Scientist: A phenylalanine sits on a loop of our target, an HPt domain-containing protein from a Planctomycetota bacterium, beside helices rich in leucines and acidic residues.

The target is: MTPLASGHPSEELRMNWSPETLAKPDTSTLEEIFDLKDEGDKEVLRELYQQLLEDGPLHVGELVHAMQKGELDEVDRISHRLKSSFGNLGFVAASALCNEIMRSARAGELDEAEEFVQHLEEAGEALVRGIATFLTTL

The starting minibinder is: SSTRAERAERRERLRRRLLSIIGDPGITKRQRKFAIALLNMLDLAEDSDASLSMIERAIDYLVS

The two are predicted to dock like this:
Amino acid sequence: MTPLASGHPSEELRMNWSPETLAKPDTSTLEEIFDLKDEGDKEVLRELYQQLLEDGPLHVGELVHAMQKGELDEVDRISHRLKSSFGNLGFVAASALCNEIMRSARAGELDEAEEFVQHLEEAGEALVRGIATFLTTL
Amino acid sequence: SSTRAERAERRERLRRRLLSIIGDPGITKRQRKFAIALLNMLDLAEDSDASLSMIERAIDYLVS
């Protein structure tokens, strides 16, 4: 059996771009940055989650707008920021999706980039709920 | 309330402060990742005093 040698997640992860998968935080990733037993760390994490909940939808909207206009430099810029923010806050699948948006935009692959952006857009409501739900556990 | 120019200067000061922390060889790997996370959130942050103040408090906590 040969693994997916390229590390090219679009083929392997297309079934994994479901809203449920994208909206699931990974606590092991969070624990690399935050001590989830420390009230000070948890307070900062709560504030960062609140900021993502408020700002994330605006940036996803900007990303969709840029994609509709074919502005691939803007798609790359916005997706890179979202990739970093999702990754740092434990949304590893959403971060990986943003990475595919960024990669396809840089490659000039307009149709592929549009497909990935559509997956992120379709998951918007689930992401908002997932962020809000996890925030209540902190 | 602050002007856009004042918030831009504050954002740049917070960015420089975070980069200084990130570059400090005396911090732990976790502290460095924490500072990087704050830098990324600062770049995403809404252009408002409230957002910048939240990031600043988190930086103060990190270095306390």

Colleague: Every structure and binding outcome here is a computational estimate, with no measurement behind it. Each round mutates the parent, meaning the best binder so far, and is compared with it.

Scientist: What comes of Met41 to Asn, Leu44 to Thr, Met54 to Tyr and Arg57 to His?

Colleague: A far poorer predicted binder. In the parent, both methionines lie against target Leu48, Leu44 meets target His59, and Arg57 pairs with target Glu47. The variant cannot be placed reliably, so lost nonpolar packing is only a plausible cause.

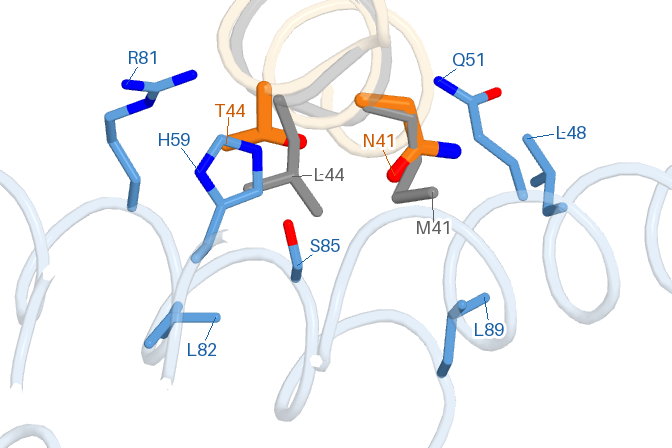
Met41 to Asn and Leu44 to Thr, overlaid on the parent's pose near target Leu48 and His59, with old side chains gray, new ones orange and target residues blue. These views use one predicted model apiece and draw its polar contacts as dashes; the text goes by what most predictions agree on, which may be fewer bonds.

Scientist: And Ile36 to Phe, Ala37 to Glu, Glu46 to Arg and Ala58 to Glu?

Colleague: This is also a much poorer predicted binder, with no dependable pose. The parent's alanines rest on target Asn88 and Val44. Glutamates may be too large there, or unwelcome on an acidic surface.

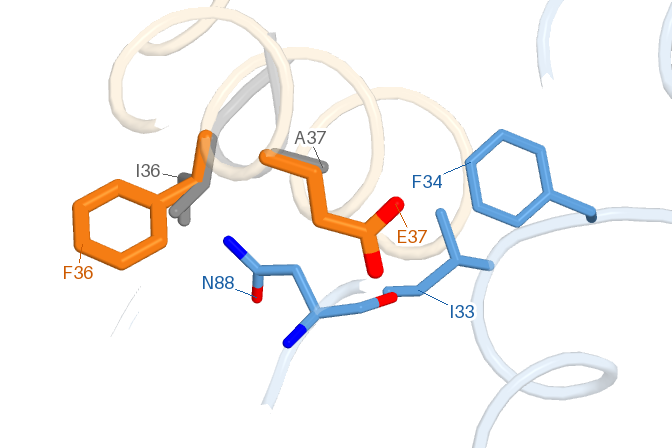
Ile36 to Phe and Ala37 to Glu, overlaid on the parent's pose near target Ile33, Phe34 and Asn88.

Scientist: What about Arg30 to His, Leu38 to Ile, Asp43 to Glu and Leu44 to Gln?

Colleague: They give a far poorer predicted binder. The parent's Arg30 hydrogen-bonds to the backbone of target Ile33, and its Leu38 touches target Leu48. The new placement is too uncertain to show what survives.

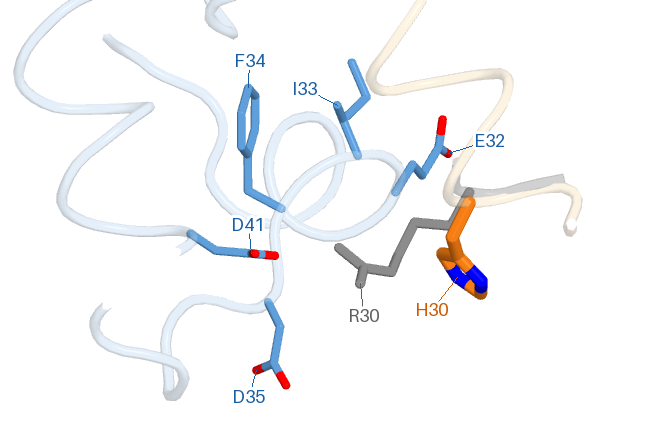
Arg30 to His, overlaid on the parent's pose near target Glu32, Ile33 and Phe34.

Scientist: Tyr61 to Asn alone?

Colleague: That makes a much poorer predicted binder. The tyrosine, on binder helix 3, covers target Gly40 and Val44 and hydrogen-bonds to target Asp41. Asparagine may be too short to do both, though its pose is unresolved.

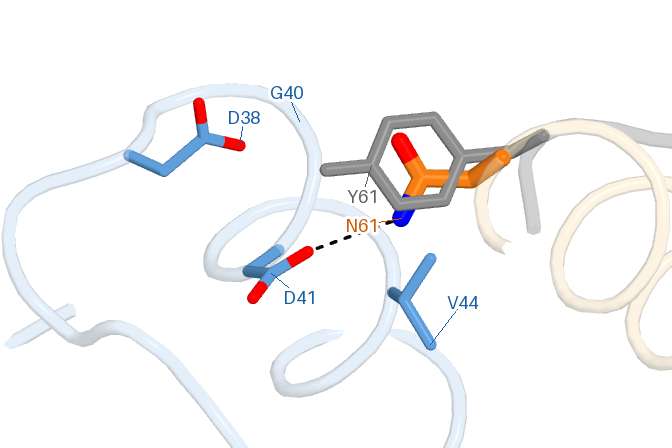
Tyr61 to Asn, with target Gly40, Asp41 and Val44.

Scientist: How does Glu46 to Arg fare by itself?

Colleague: It is a far better predicted binder and becomes the parent. This loop glutamate sat near target Glu54 and Asp55, which share its charge. Arginine forms salt bridges with both and keeps the backbone hydrogen bond to Asp55, probably turning repulsion into attraction. Its companions in the second round evidently masked the benefit.

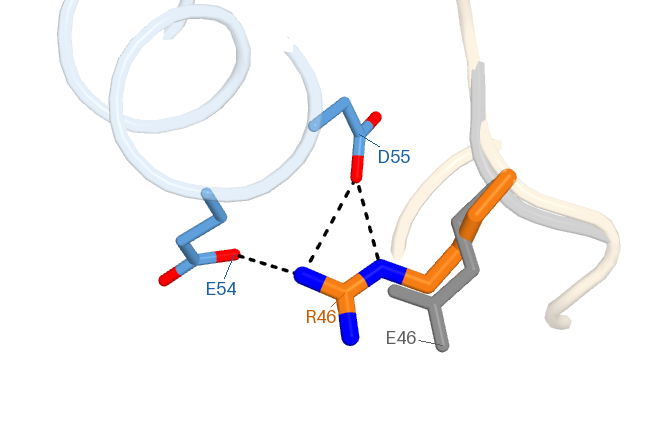
Glu46 to Arg, with target Glu54 and Asp55.

Scientist: Then Phe34 to Met, Asn40 to Asp, Ala45 to Met and Tyr61 to His?

Colleague: The result is a better predicted binder, and all four carry forward. Binder Met34 meets target Phe34 and Asp41, while Met45 rests on target Gln51, which alanine only grazed. Binder Asp40 and His61 preserve hydrogen bonds to target Asn88 and Asp41, respectively. No single mutation can take the credit.

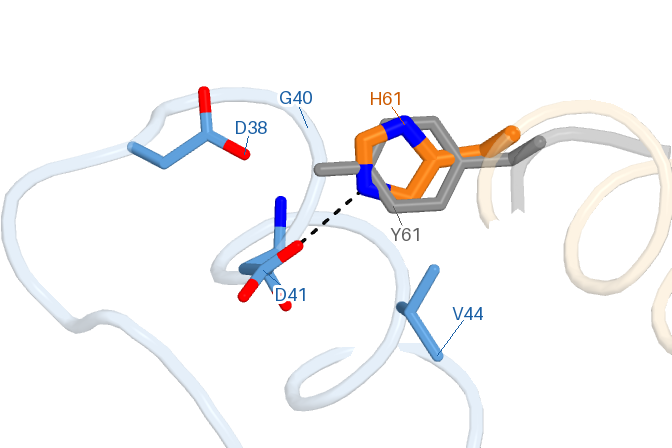
Tyr61 to His, with target Gly40, Asp41 and Val44.

Scientist: What does Arg57 to Tyr do?

Colleague: It yields a far poorer predicted binder. Helix 3 trades its salt bridge with target Glu47 for a contact with target Glu43, suggesting that a neutral ring cannot replace the charge pair.

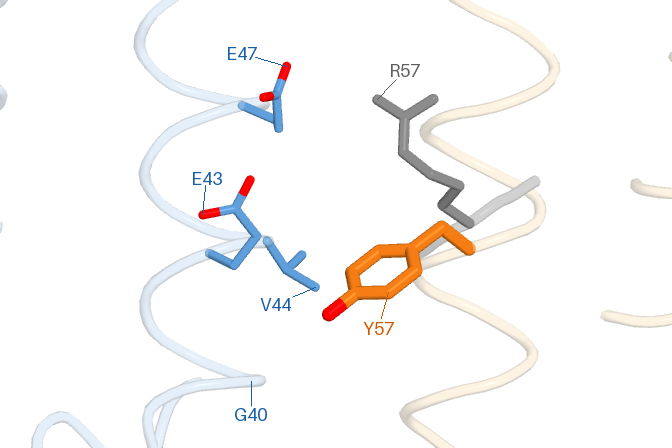
Arg57 to Tyr, with target Glu43 and Glu47.

Scientist: And Met45 to Ile?

Colleague: A poorer predicted binder. Isoleucine hardly reaches target Gln51, and binder Leu38 comes away from target Leu48. Methionine's longer, unbranched chain seems to suit this loop.

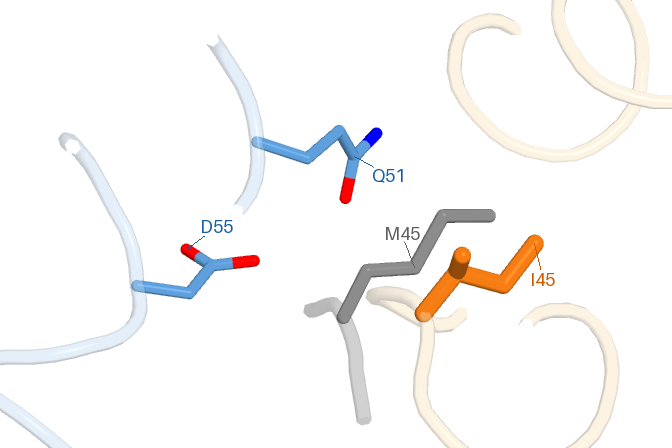
Met45 to Ile, with target Gln51 and Asp55.

Scientist: Suppose Ala37 to Ile, Met41 to Lys, Ser51 to Asp and Met54 to Arg come together?

Colleague: That variant is a much poorer predicted binder. Binder Lys41 loses target Leu52, Asp51 loses serine's hydrogen bond to target Gln51, and Arg54 leaves target Leu48 while pairing with target Glu47. Binder Ile37 adds contacts, but placing charges beside the leucines may cost more.

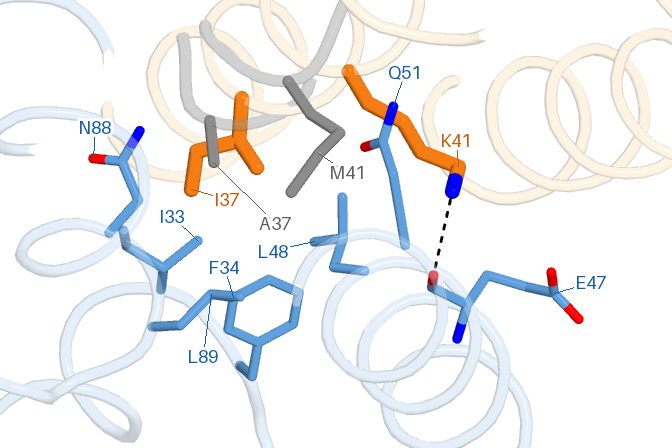
Met41 to Lys and Ala37 to Ile, with target Phe34, Leu48, Gln51 and Asn88.

Scientist: How about Asp40 to His, Met41 to Asn, Leu44 to Met and Met54 to Leu?

Colleague: Together they make a far poorer predicted binder. His40 and Met44 retain their predecessors' contacts, but Asn41 loses target Gln51 and Leu52, and Leu54 loses target Leu48. Thinner central packing is a likely contributor.

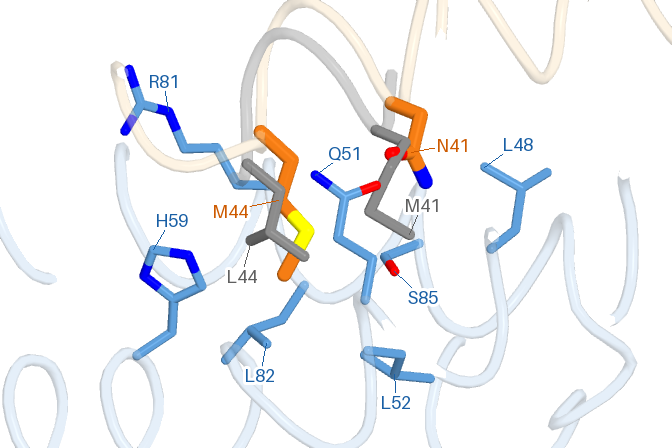
Leu44 to Met and Met41 to Asn, with target Leu48, Leu52, His59 and Arg81.

Scientist: Asp40 to Glu, Met54 to Leu, Arg57 to Lys and Ala58 to Val?

Colleague: A much poorer predicted binder, conservative as these look. Each keeps its partners, so those contacts don't explain it. Elsewhere, binder Leu38 and Met41 both lose target Leu48, hinting at a shifted fit.

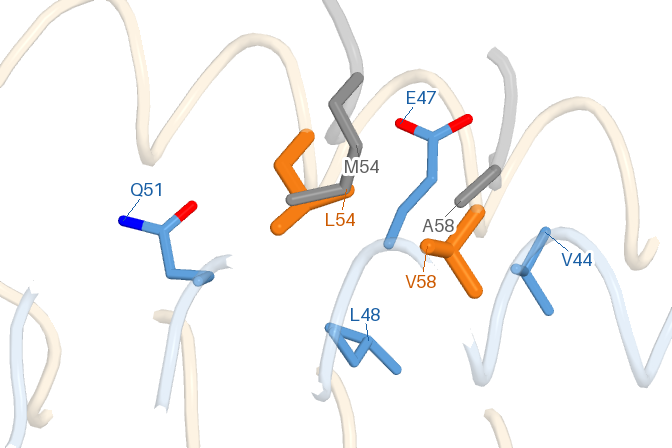
Met54 to Leu and Ala58 to Val, with target Val44, Glu47 and Leu48.

Scientist: What follows from Ala37 to Ser, Asp40 to Thr, Met41 to Leu and Leu44 to His?

Colleague: This round gives a far poorer predicted binder. Ser37 gains a hydrogen bond to target Asn88 as Thr40 loses one. Leu41 gives up target Gln51 and Leu52, and His44 leaves target His59, so helix 2 appears to sit differently.

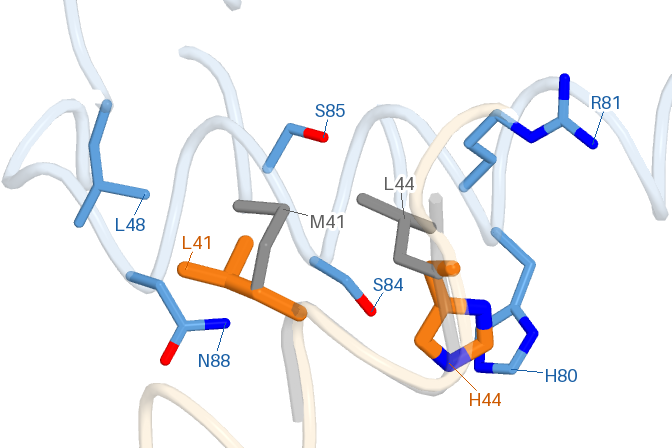
Leu44 to His and Met41 to Leu near target Leu48, His80 and Arg81, with the parent overlaid on the new pose.

Scientist: And Leu44 to Asn on its own?

Colleague: It is a poorer predicted binder. Asparagine hydrogen-bonds to target His80 and Arg81 but abandons target His59, and binder Leu38 loses target Leu48. The new polar bonds apparently don't repay the lost packing.

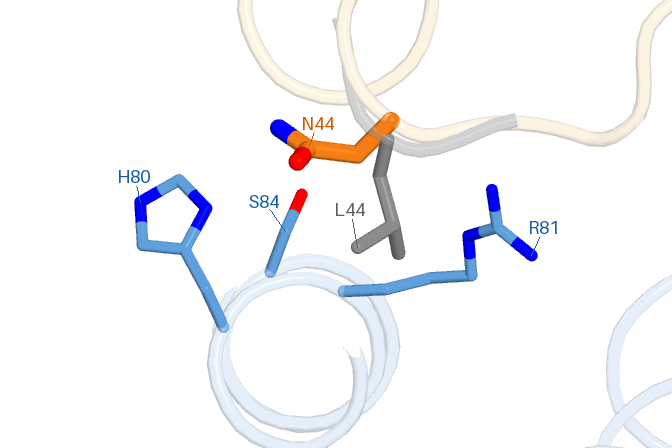
Leu44 to Asn near target His80, Arg81 and Ser84, with the parent overlaid on the new pose.

Scientist: What of Lys33 to Asn, Met45 to Gln, Arg46 to Asn and His61 to Gln?

Colleague: They produce a much poorer predicted binder. The asparagines offer hydrogen bonds in place of salt bridges to target Glu32 and Asp55, and Gln45 only brushes target Gln51. Gln61 still bonds to target Asp41. Losing positive charge probably contributes.

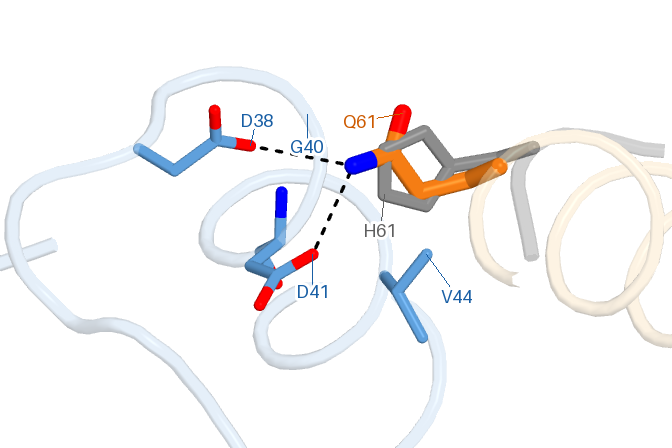
His61 to Gln, with target Asp38, Gly40, Asp41 and Val44.

Scientist: Met34 to Phe, Met41 to Ile, Leu44 to Phe and Arg46 to Lys?

Colleague: That combination is a poorer predicted binder. Binder Phe34 adds target Val44, but Ile41 loses target Gln51 and Leu52, and Phe44 leaves target His59. Lys46 scarcely meets target Asp55, so charge alone may not suffice there.

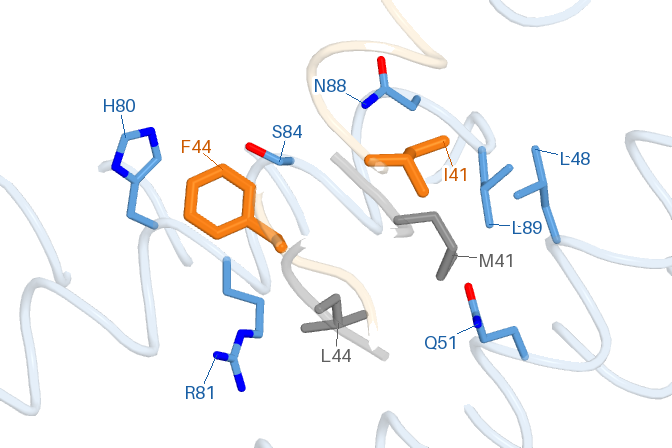
Leu44 to Phe and Met41 to Ile, with target Leu48, His80, Arg81 and Asn88.

Scientist: What happens with Ala37 to His?

Colleague: We get a far poorer predicted binder. Histidine reaches beyond target Asn88 to Ile33, Phe34 and Leu48, while binder Lys33, Leu38 and Asp40 each lose packing. The ring may wedge the helix away.

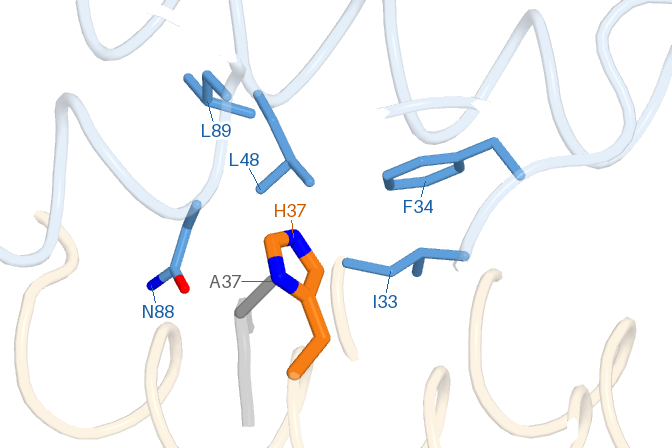
Ala37 to His, with target Ile33, Phe34, Leu48 and Asn88.

Scientist: And His61 to Met?

Colleague: It is a much poorer predicted binder. Methionine touches target Gly40 but loses target Val44 and the hydrogen bonds to target Asp41. Considering all the variants here, a ring that can hydrogen-bond seems preferred.

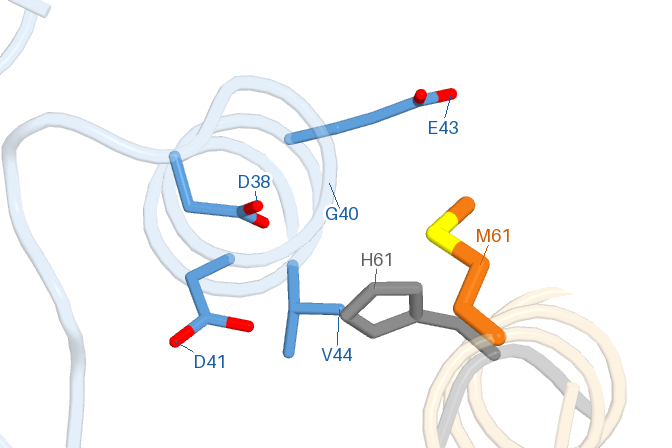
His61 to Met, with target Gly40, Asp41 and Val44.

Scientist: Which design comes out best?

Colleague: The one from round six, a far better predicted binder than the start. It carries Phe34 to Met, Asn40 to Asp, Ala45 to Met, Glu46 to Arg and Tyr61 to His.

Its sequence is: SSTRAERAERRERLRRRLLSIIGDPGITKRQRKMAIALLDMLDLMRDSDASLSMIERAIDHLVS

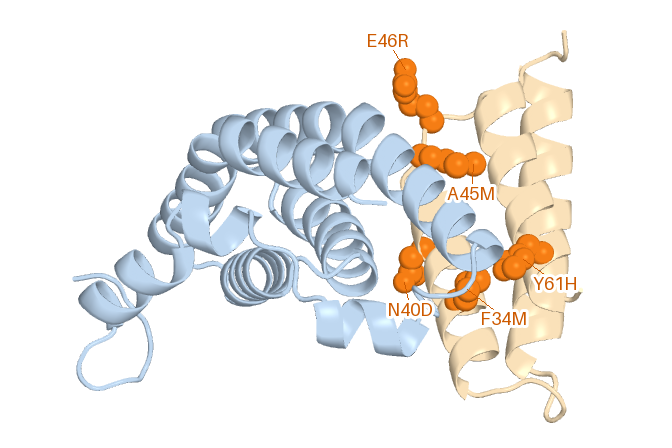
The final complex, with the target pale blue, the binder pale orange and side chains that differ from the start as orange spheres.

Scientist: So what does this target want from a binder?

Colleague: The predictions favor a nonpolar center flanked by positive charges. Binder Leu38, Met41 and Met54 gather on target Leu48, although they were only ever mutated alongside other positions. Binder Arg46 and Arg57 pair with target Asp55 and Glu47, both supported by single mutations, and binder Lys33 pairs with target Glu32.

They also favor a binder with alanine at 37, leucine at 44, a long flexible methionine at 45, and histidine or tyrosine at 61. They argue against an acid at 46, bulk at 37, an uncharged ring at 57 and, more tentatively, polar replacements for the central methionines.